The target is a bacterial toll/interleukin-1 receptor domain-containing protein.

Target sequence: MKPIDIFFSYSHRDEAMRDELAAHLSSLRRSGLIHEWHDRLIPAGESWKHAIDVHLEKAHLVLVLVSADFIASNYCYEIEMKRALERREAGQAHVVPIIVRACDWHQTPLGALQALPKDAKPVAEWQSRDAAWTDVARGIRAVVEGLARP

Starting minibinder sequence: MTLKEKHEVELSKIFRLAKRAKKKGDKKAYEKYYKQALAFAKKYLGISEDDFNDIFVAFMALQ

Predicted starting complex, target first:
Amino acid sequence: MKPIDIFFSYSHRDEAMRDELAAHLSSLRRSGLIHEWHDRLIPAGESWKHAIDVHLEKAHLVLVLVSADFIASNYCYEIEMKRALERREAGQAHVVPIIVRACDWHQTPLGALQALPKDAKPVAEWQSRDAAWTDVARGIRAVVEGLARP
Amino acid sequence: MTLKEKHEVELSKIFRLAKRAKKKGDKKAYEKYYKQALAFAKKYLGISEDDFNDIFVAFMALQ
């Protein structure tokens, strides 16, 4: 079974949140269910833009860490999110919003999608941060296992 | 190759130096290359600091 290629889309202001989530996905990585793209396939003379574009274009699953900073970001919102949603509409990728901090995400195109954690409760509002990420990881596992089925 | 394309390749070289420093745990080199990349991007590519930071972390996260 080929691992699912994952792309993380997030504001730099949420980098710590992305790192916490990545740690909670270690079981999925160890079992071979998910794979993060490696830059060894990118020629040494390749631009940063092409390097990121290749990873986004190959991703089966795009995880979007949603916050007010993400929504305000020209790069994250207007480039990465738009392209991810185009690929979703074409049947080429799945997009999963992960609400990390309270924000007006229902007013964005992401509002049409089922978000994580449970009830779209922002990760930052959970009593236990690890419990929030455990819930998110369960949701991601369900999506990944559904993608692996024939 | 256009001048913009040459500048983007040059920025990418600095990004790769930062990534290598991060993998080695060399915090001083990482900070140095981050600052060099930011200055280069602002001067030669007109990229704002907020956009630059989003691009930078996206590139650093590539494996």
């Amino acid at each position: 079974m080929k691992p699912i290629d994952i792309f993380f889309s997030y504001s730099h202001r949420d980098e710590a949140m992305r790192d916490e989530l990545a740690a909670h996905l270690s079981s999925l990585r160890r079992s071979g269910l998910i794979h993060e793209w490696h830059d060894r396939l990118i020629p040494a003379g390749e631009s940063w833009k092409h390097a990121i574009d290749v990873h986004l274009e190959k991703a089966h699953l795009v995880l979007v860490l949603v916050s007010a900073d993400f929504i305000a970001s020209n790069y994250c919102y207007e480039i990465e999110m738009k392209r991810a949603l185009e690929r979703r509409e074409a049947g080429q990728a799945h997009v999963v919003p992960i609400i990390v901090r309270a924000c007006d995400w229902h007013q964005t195109p992401l509002g049409a999608l089922q978000a994580l954690p449970k009830d779209a409760k922002p990760v930052a509002e959970w009593q236990s941060r690890d419990a929030a990420w455990t819930d998110v990881a369960r949701g991601i596992r369900a999506v990944v296992e559904g993608l692996a089925r024939p | 190759m256009t001048l913009k394309e040459k500048h983007e390749v040059e920025l990418s070289k600095i990004f790769r130096l930062a990534k290598r420093a991060k993998k080695k745990g060399d915090k001083k080199a990482y900070e140095k290359y981050y600052k060099q990349a930011l200055a280069f991007a602002k001067k030669y590519l007109g990229i704002s600091e907020d956009d630059f930071n989003d691009i930078f972390v996206a590139f650093m996260a590539l494996q």

All structures and binding effects here are computed rather than measured, so they may be mistaken.

## Step 1: Positions 15 and 51

In the binder, F15 rests against target W48, while D51 grazes target N74 and Y75. What do F15→Y and D51→E do together?

Result: A large predicted loss, so the starting sequence remains the working design. The variant cannot be placed reliably on the target, and either mutation could be responsible.

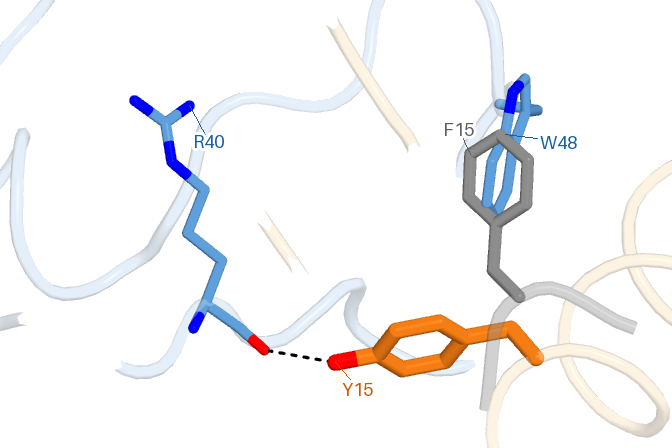
F15→Y beside target R40 and W48, with the old side chain gray, the new one orange and target residues blue. Here and below, any dashes link polar atoms that lie close in one sampled model; the text follows the consensus of the predictions, so the two can differ.

## Step 2: Positions 48 and 61

Binder S48, in a loop, has no lasting target contact, and A61 only brushes target Y10 and R18. How does the pair S48→K and A61→N fare?

Result: It is predicted to bind worse and is dropped. N61 hydrogen-bonds to target Y10, and binder K23 gains a salt bridge to target D39. However, binder V57 loses its backbone hydrogen bond to Y10 and its contact with target E15, which may offset those gains.

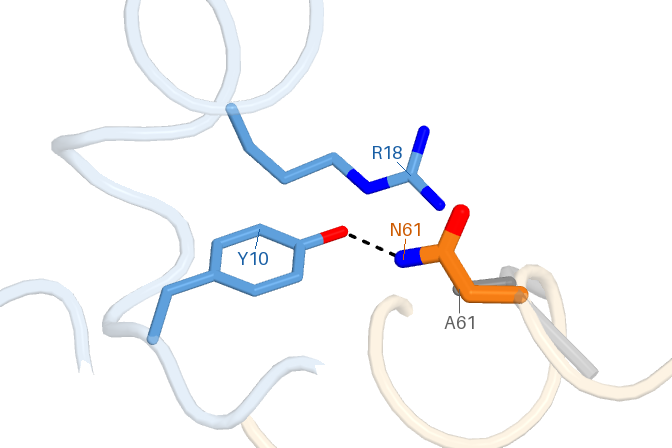
A61→N with target Y10 and R18.

## Step 3: Positions 12 and 16

In the binder's first helix, S12 touches target S47 and hydrogen-bonds to the W48 backbone, while R16 bonds to the backbone of target A44 and E46. What follows from S12→G and R16→Q?

Result: The pair is predicted to be beneficial and enters the working design. G12 hardly meets the target, and Q16 lies against target I42. Binder E8 now contacts target W48 and forms a backbone-to-backbone hydrogen bond with it, while binder V9 reaches target S47. Removing a side chain may let the helix settle closer to this loop, although the mutations' effects are not separated here.

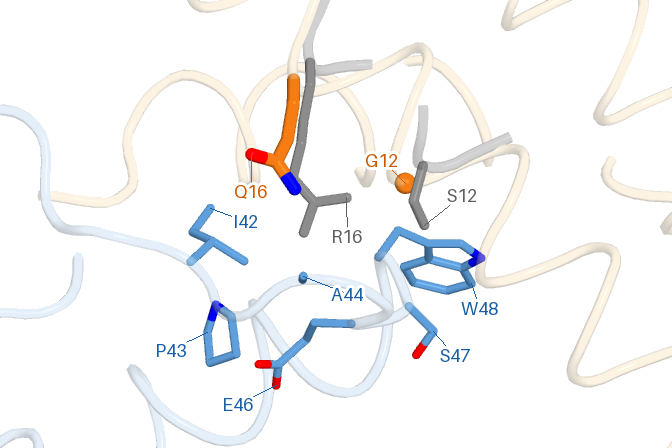
S12→G and R16→Q with target I42, P43, A44, E46, S47 and W48.

## Step 4: Positions 53 and 60

In the third helix, binder N53 leans on target H12, and M60 has no consistent partner on the target. What happens with N53→I and M60→Y?

Result: Predicted binding falls sharply, and no dependable complex emerges. Isoleucine may suit the polar surroundings of target H12 poorly, but the tyrosine could also be at fault.

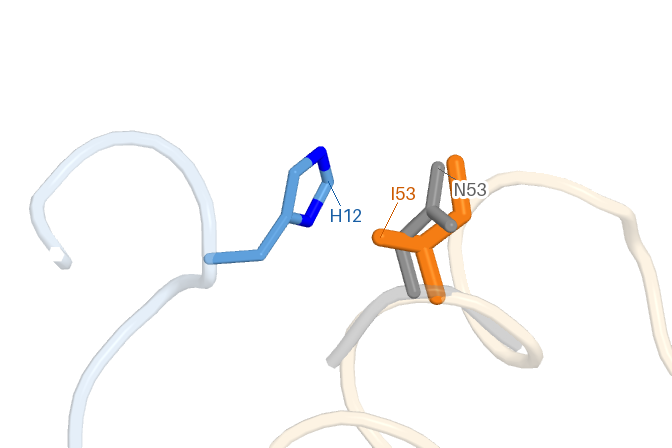
N53→I beside target H12.

## Step 5: Positions 59 and 60

Binder F59 sits among target I42, W48, A51 and I52, while M60 makes no regular target contact. What is the effect of F59→Y with M60→V?

Result: The pair is predicted to be strongly deleterious, leaving the binder's placement uncertain. A hydroxyl may be costly in this nonpolar patch, and valine may weaken the helix.

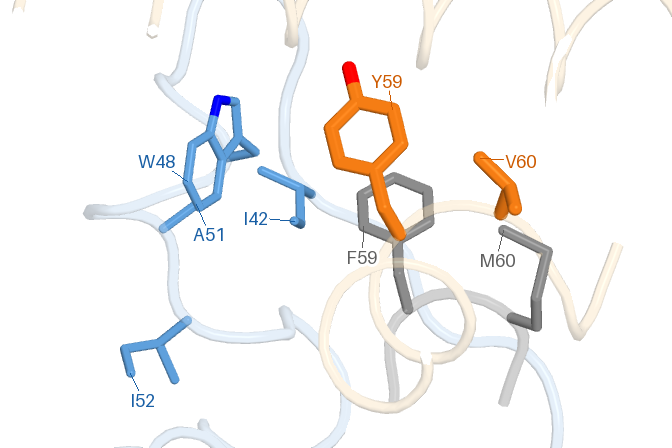
F59→Y and M60→V with target I42, W48, A51 and I52.

## Step 6: Positions 9 and 11

Binder V9 touches target G45 and S47, and L11 touches target W48. How does shortening both, with V9→A and L11→V, affect the design?

Result: It is predicted to bind much more weakly. A9 reaches G45 but not S47, and V11 still meets W48. Binder E8 loses its backbone bond to W48, suggesting that one or both larger side chains help position the helix.

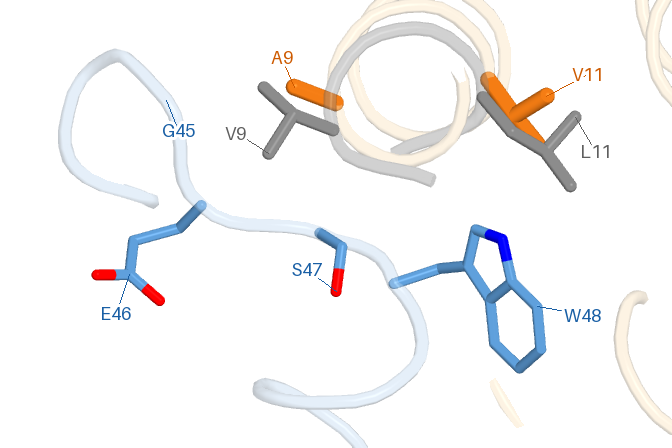
V9→A and L11→V with target G45, E46, S47 and W48.

## Step 7: Position 61

Binder A61 lies just within reach of target Y10 and R18. What does A61→N do alone?

Result: It is predicted to be neutral, and alanine stays. N61 hydrogen-bonds to Y10 and touches R18, perhaps merely replacing interactions with water. This points toward S48→K as the problem in step 2, though the working design has changed since then.

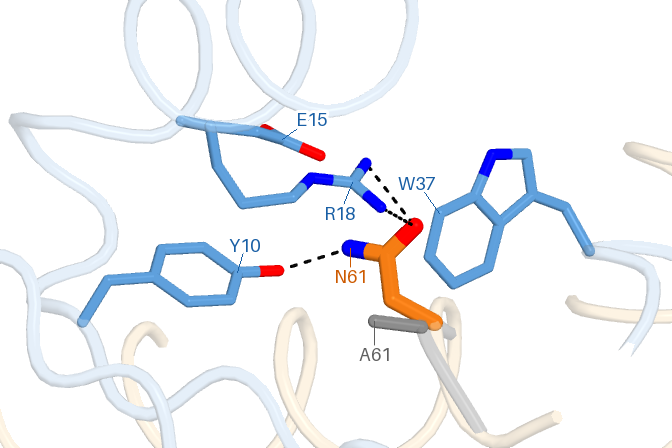
A61→N with target Y10, E15, R18 and W37.

## Step 8: Positions 12 and 59

Binder G12 skims target E46 and W48, and F59 contacts target I42, W48, A51 and I52. What comes of G12→D with F59→Y?

Result: The pair is predicted to diminish binding greatly. Y59 keeps the same neighbors, and D12 touches target S47 and bonds to the W48 backbone. Binder E8 loses its hold on W48, and V9 leaves target G45. The aspartate may push the helix away, but the tyrosine cannot be cleared.

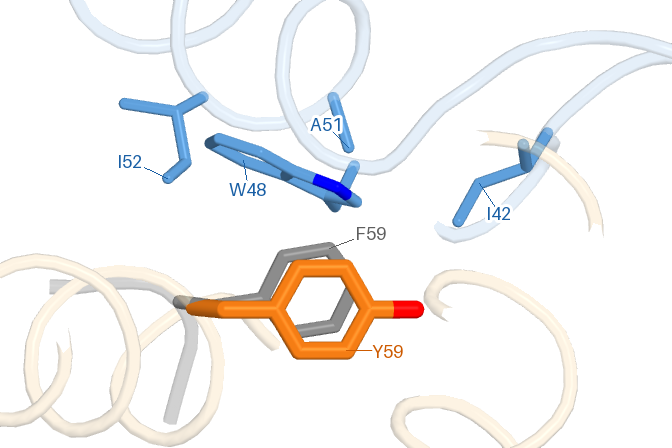
F59→Y with target I42, W48, A51 and I52.

## Step 9: Positions 54 and 59

Binder D54 hydrogen-bonds to target S73 and to the backbone and side chain of H12, and touches Y75 and C76. F59 fills the nonpolar patch by target W48. What do D54→N and F59→H do?

Result: The variant is predicted to bind far worse, with no trustworthy arrangement on the target. Asparagine replaces an accepting oxygen with a donor and removes the charge, while histidine makes the ring polar. Either change could explain the loss.

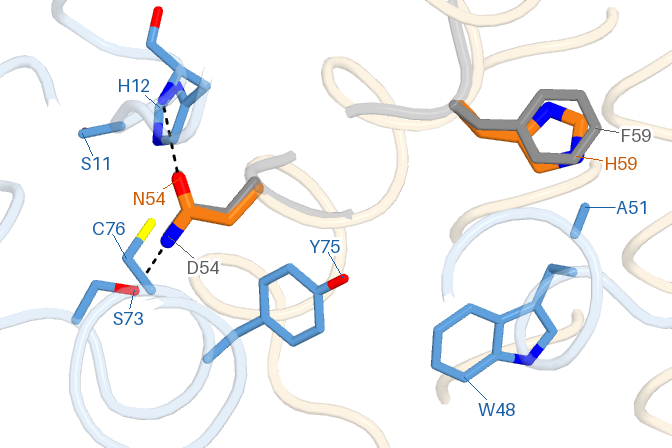
D54→N and F59→H with target S11, H12, W48, A51, S73, Y75 and C76.

## Step 10: Position 8

Binder E8 lies against target W48, and their backbones share a hydrogen bond. How does E8→S fare?

Result: This mutation alone brings a large predicted loss and an unresolved binding position. Serine has the same backbone, so the glutamate side chain probably matters, whether by covering the tryptophan or by stabilizing the helix.

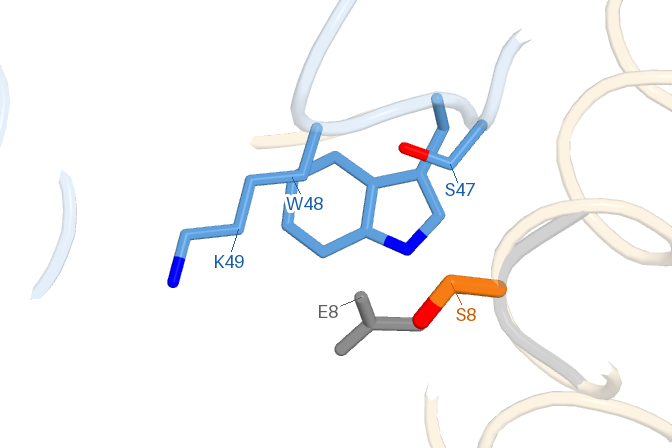
E8→S overlaid on the working design's pose, near target S47, W48 and K49.

## Step 11: Position 57

Binder V57 nestles against target Y10 and H12, and its backbone hydrogen-bonds to Y10. What is the effect of V57→I?

Result: Binding is predicted to be much weaker. I57 touches the same residues but lacks the hydrogen bond. Elsewhere, binder L62 reaches target I42, and binder K23 loses a salt bridge to target D39. The extra carbon may shift the binder in a snug site.

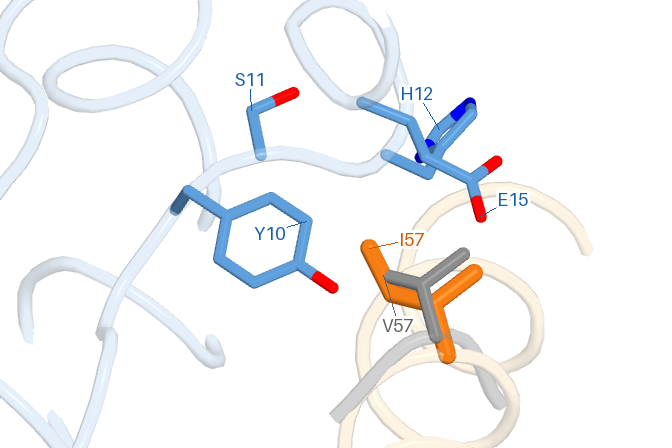
V57→I with target Y10, S11, H12 and E15.

## Step 12: Position 50

Binder D50 forms a salt bridge with target R13. What does D50→E change?

Result: It is predicted to boost binding and is carried forward. E50 makes the same salt bridge, so the contacts alone do not explain the gain. Glutamate's longer reach or greater preference for helices may help.

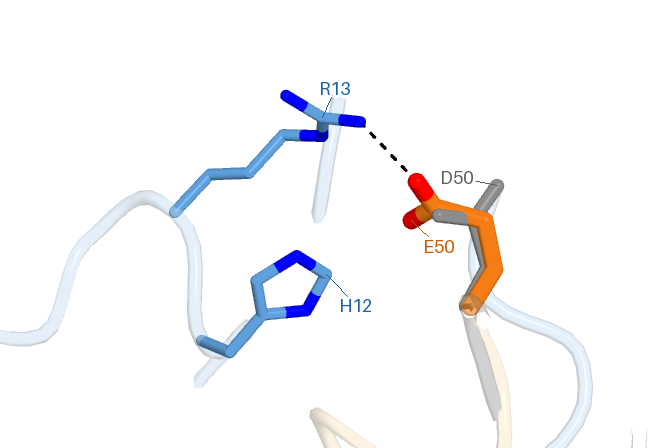
D50→E with target H12 and R13.

## Step 13: Position 62

Near the binder's end, L62 rests against target A51, I52 and H55. How does L62→M compare?

Result: The variant is predicted to bind worse, so leucine stays. M62 keeps those neighbors, but salt bridges from binder K22 to target E15 and binder K23 to target D39 disappear. Flexible methionine may anchor the binder less firmly, though the link to those losses is unclear.

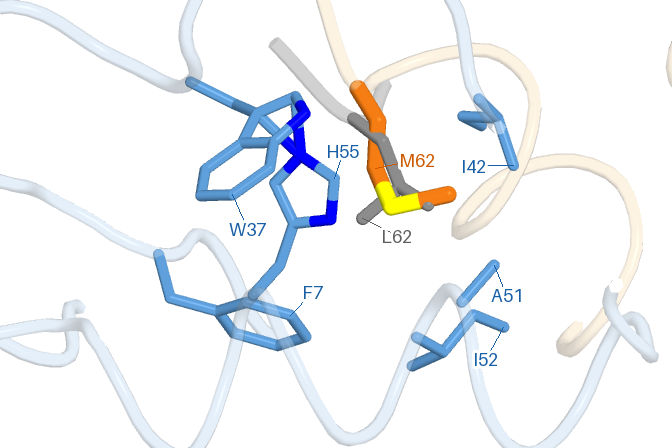
L62→M with target F7, W37, I42, A51, I52 and H55.

## Step 14: Position 12

Binder G12 makes only glancing contact with target E46 and W48. What happens when G12→S restores the original residue?

Result: The reversal is predicted to be strongly deleterious. S12 touches target S47 and W48 and bonds to the W48 backbone, but binder E8 loses W48 and V9 loses S47. Aspartate displaced E8 similarly, suggesting that even a small side chain obstructs the closer fit that glycine permits.

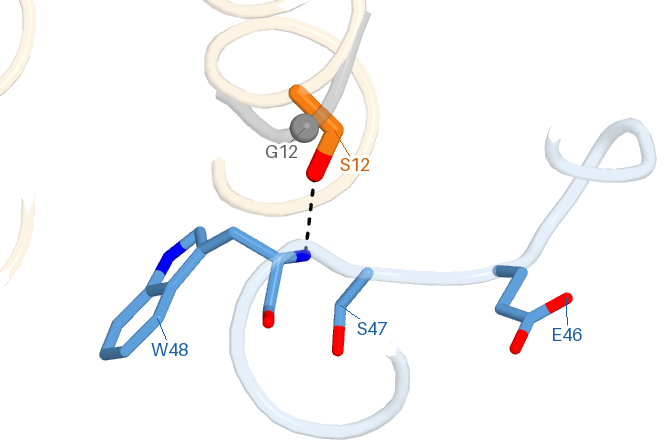
G12→S with target E46, S47 and W48.

## Step 15: Positions 8 and 54

Binder E8 engages target W48, while D54 hydrogen-bonds to target H12 and S73. What follows from replacing both acids, with E8→K and D54→V?

Result: A large predicted loss, with no convincing bound arrangement. Valine cannot make aspartate's side-chain hydrogen bonds, and lysine reverses a charge near target K49. Their separate costs are unknown.

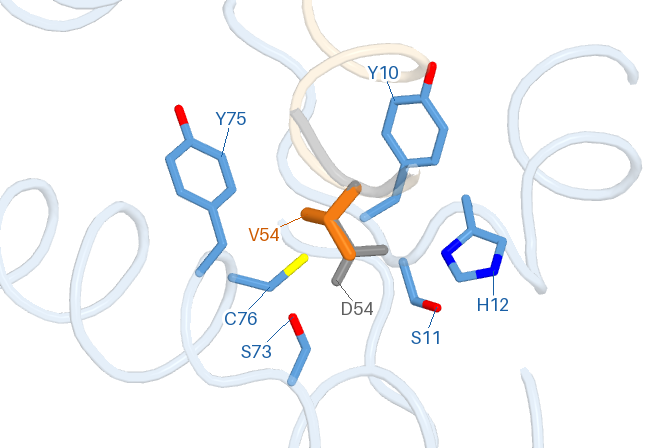
D54→V overlaid on the working design's pose, with target Y10, S11, H12, S73, Y75 and C76.

## Step 16: Positions 53 and 54

Binder N53 touches target H12, and D54 bonds to H12 and S73 beside Y75 and C76. What do N53→I and D54→L do?

Result: The pair is predicted to bind far more weakly and finds no reliable placement. Nonpolar side chains probably leave the target's polar groups here without partners. Every replacement of D54 has fared badly, though always alongside another mutation.

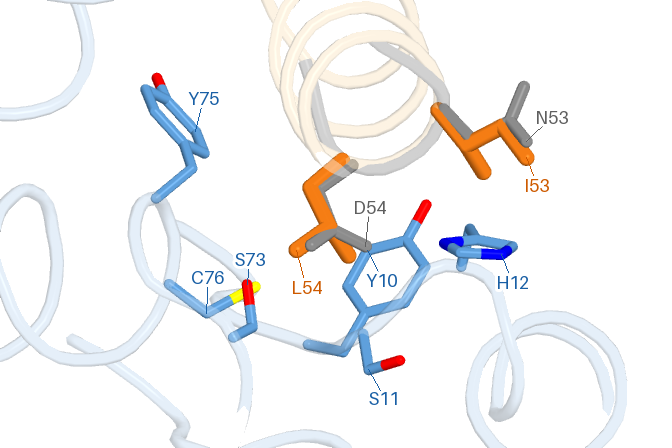
N53→I and D54→L overlaid on the working design's pose, with target Y10, S11, H12, S73, Y75 and C76.

## Step 17: Positions 23 and 58

Binder K23 forms a salt bridge with target D39, and A58 lightly contacts target I52, Y75 and E80. How do K23→R and A58→T fare?

Result: The variant is predicted to bind more tightly and becomes the working design. T58 fits against target F7 and I52 and hydrogen-bonds to E80. R23 trades the salt bridge for contact with target H38, while binder K19 and L62 reach target I42. Threonine's methyl and hydroxyl plausibly suit its mixed pocket, but arginine may share the credit.

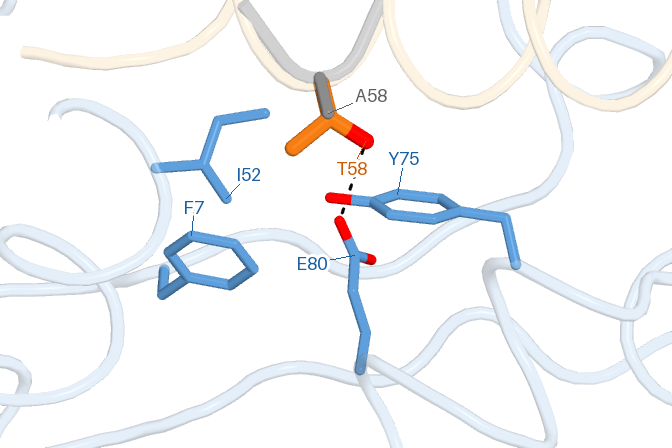
A58→T with target F7, I52, Y75 and E80.

## Step 18: Position 58

Binder T58 touches target F7 and I52 and hydrogen-bonds to E80. What is the effect of T58→K?

Result: It is predicted to diminish binding sharply. K58 forms a salt bridge with E80, bonds to the target Y10 backbone and touches Y75, but leaves F7 and I52. Binder D51 gains bonds to target N74 and Y75, while binder Q16, K19 and R23 lose contacts with target P43, I42 and H38, respectively. The long side chain may tilt the binder away from that loop.

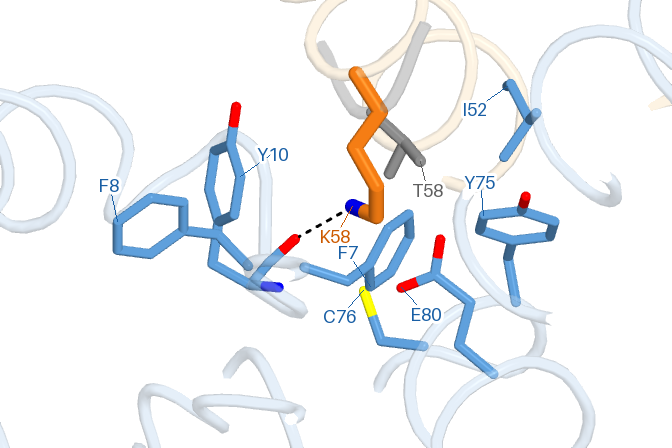
T58→K with target F7, F8, Y10, I52, Y75, C76 and E80.

## Step 19: Positions 58 and 62

Binder T58 sits by target F7, I52 and E80, and L62 contacts target F7, I42, A51, I52 and H55. What comes of T58→H with L62→F?

Result: Another large predicted loss leaves the working design unchanged. H58 bonds to target E80 and the F8 backbone but loses I52, and F62 retains only I52 and H55. Binder Q16, K19 and R23 lose the same contacts as in step 18, suggesting that extra bulk again shifts the binder, though either ring could contribute.

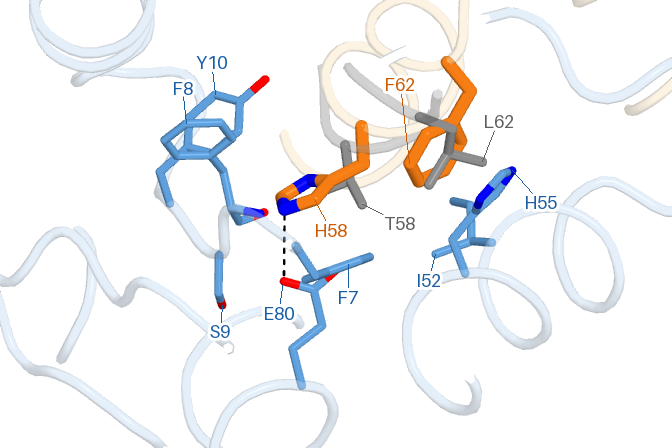
T58→H and L62→F with target F7, F8, S9, Y10, I52, H55 and E80.

## The final design

The best design comes from step 17 and carries S12→G, R16→Q, K23→R, D50→E and A58→T. It is predicted to bind far better than the start, with a confidently modelled interface.

Final sequence: MTLKEKHEVELGKIFQLAKRAKRKGDKKAYEKYYKQALAFAKKYLGISEEDFNDIFVTFMALQ

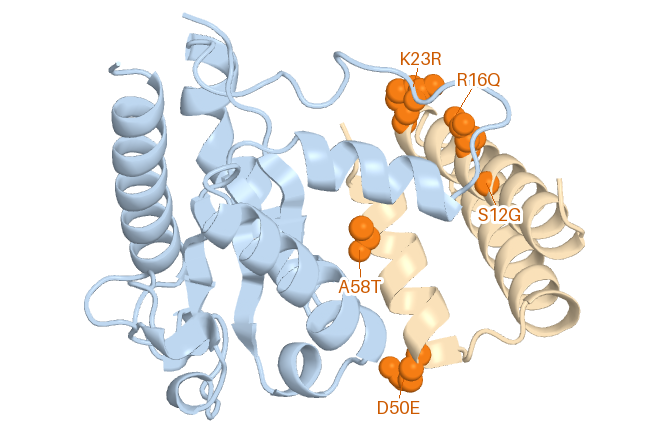
The final complex, with the target pale blue, the binder pale orange and side chains that differ from the start as orange spheres.

## What this target wants

The predictions favor a first helix that lies close to target S47 and W48. Glycine at binder position 12 appears to make room for E8 and V9, while nonpolar L11 and F15 cover W48. Binder Q16, K19 and R23 extend the interface along target H38, I42 and P43, though none was tested alone.

On the third helix, the predictions favor acids at binder positions 50 and 54: glutamate facing target R13, and aspartate bonding to target H12 and S73, with polar N53 alongside. Compact side chains suit positions 57 and 58, with valine against target Y10 and threonine between target F7, I52 and E80. Hydrophobic I55 meets target W48 and Y75, while F59 and L62 cover the patch around target I42, A51 and I52.

The clearest changes to avoid are adding a side chain at binder position 12, shortening E8, and enlarging V57 or T58. Replacing L62 is also disfavored, as are polar rings at 59 and removal of the acid at 54, although the last two rest on paired mutations. Throughout, a new hydrogen bond or salt bridge offers no predicted benefit when it appears to pull the rest of the binder out of place.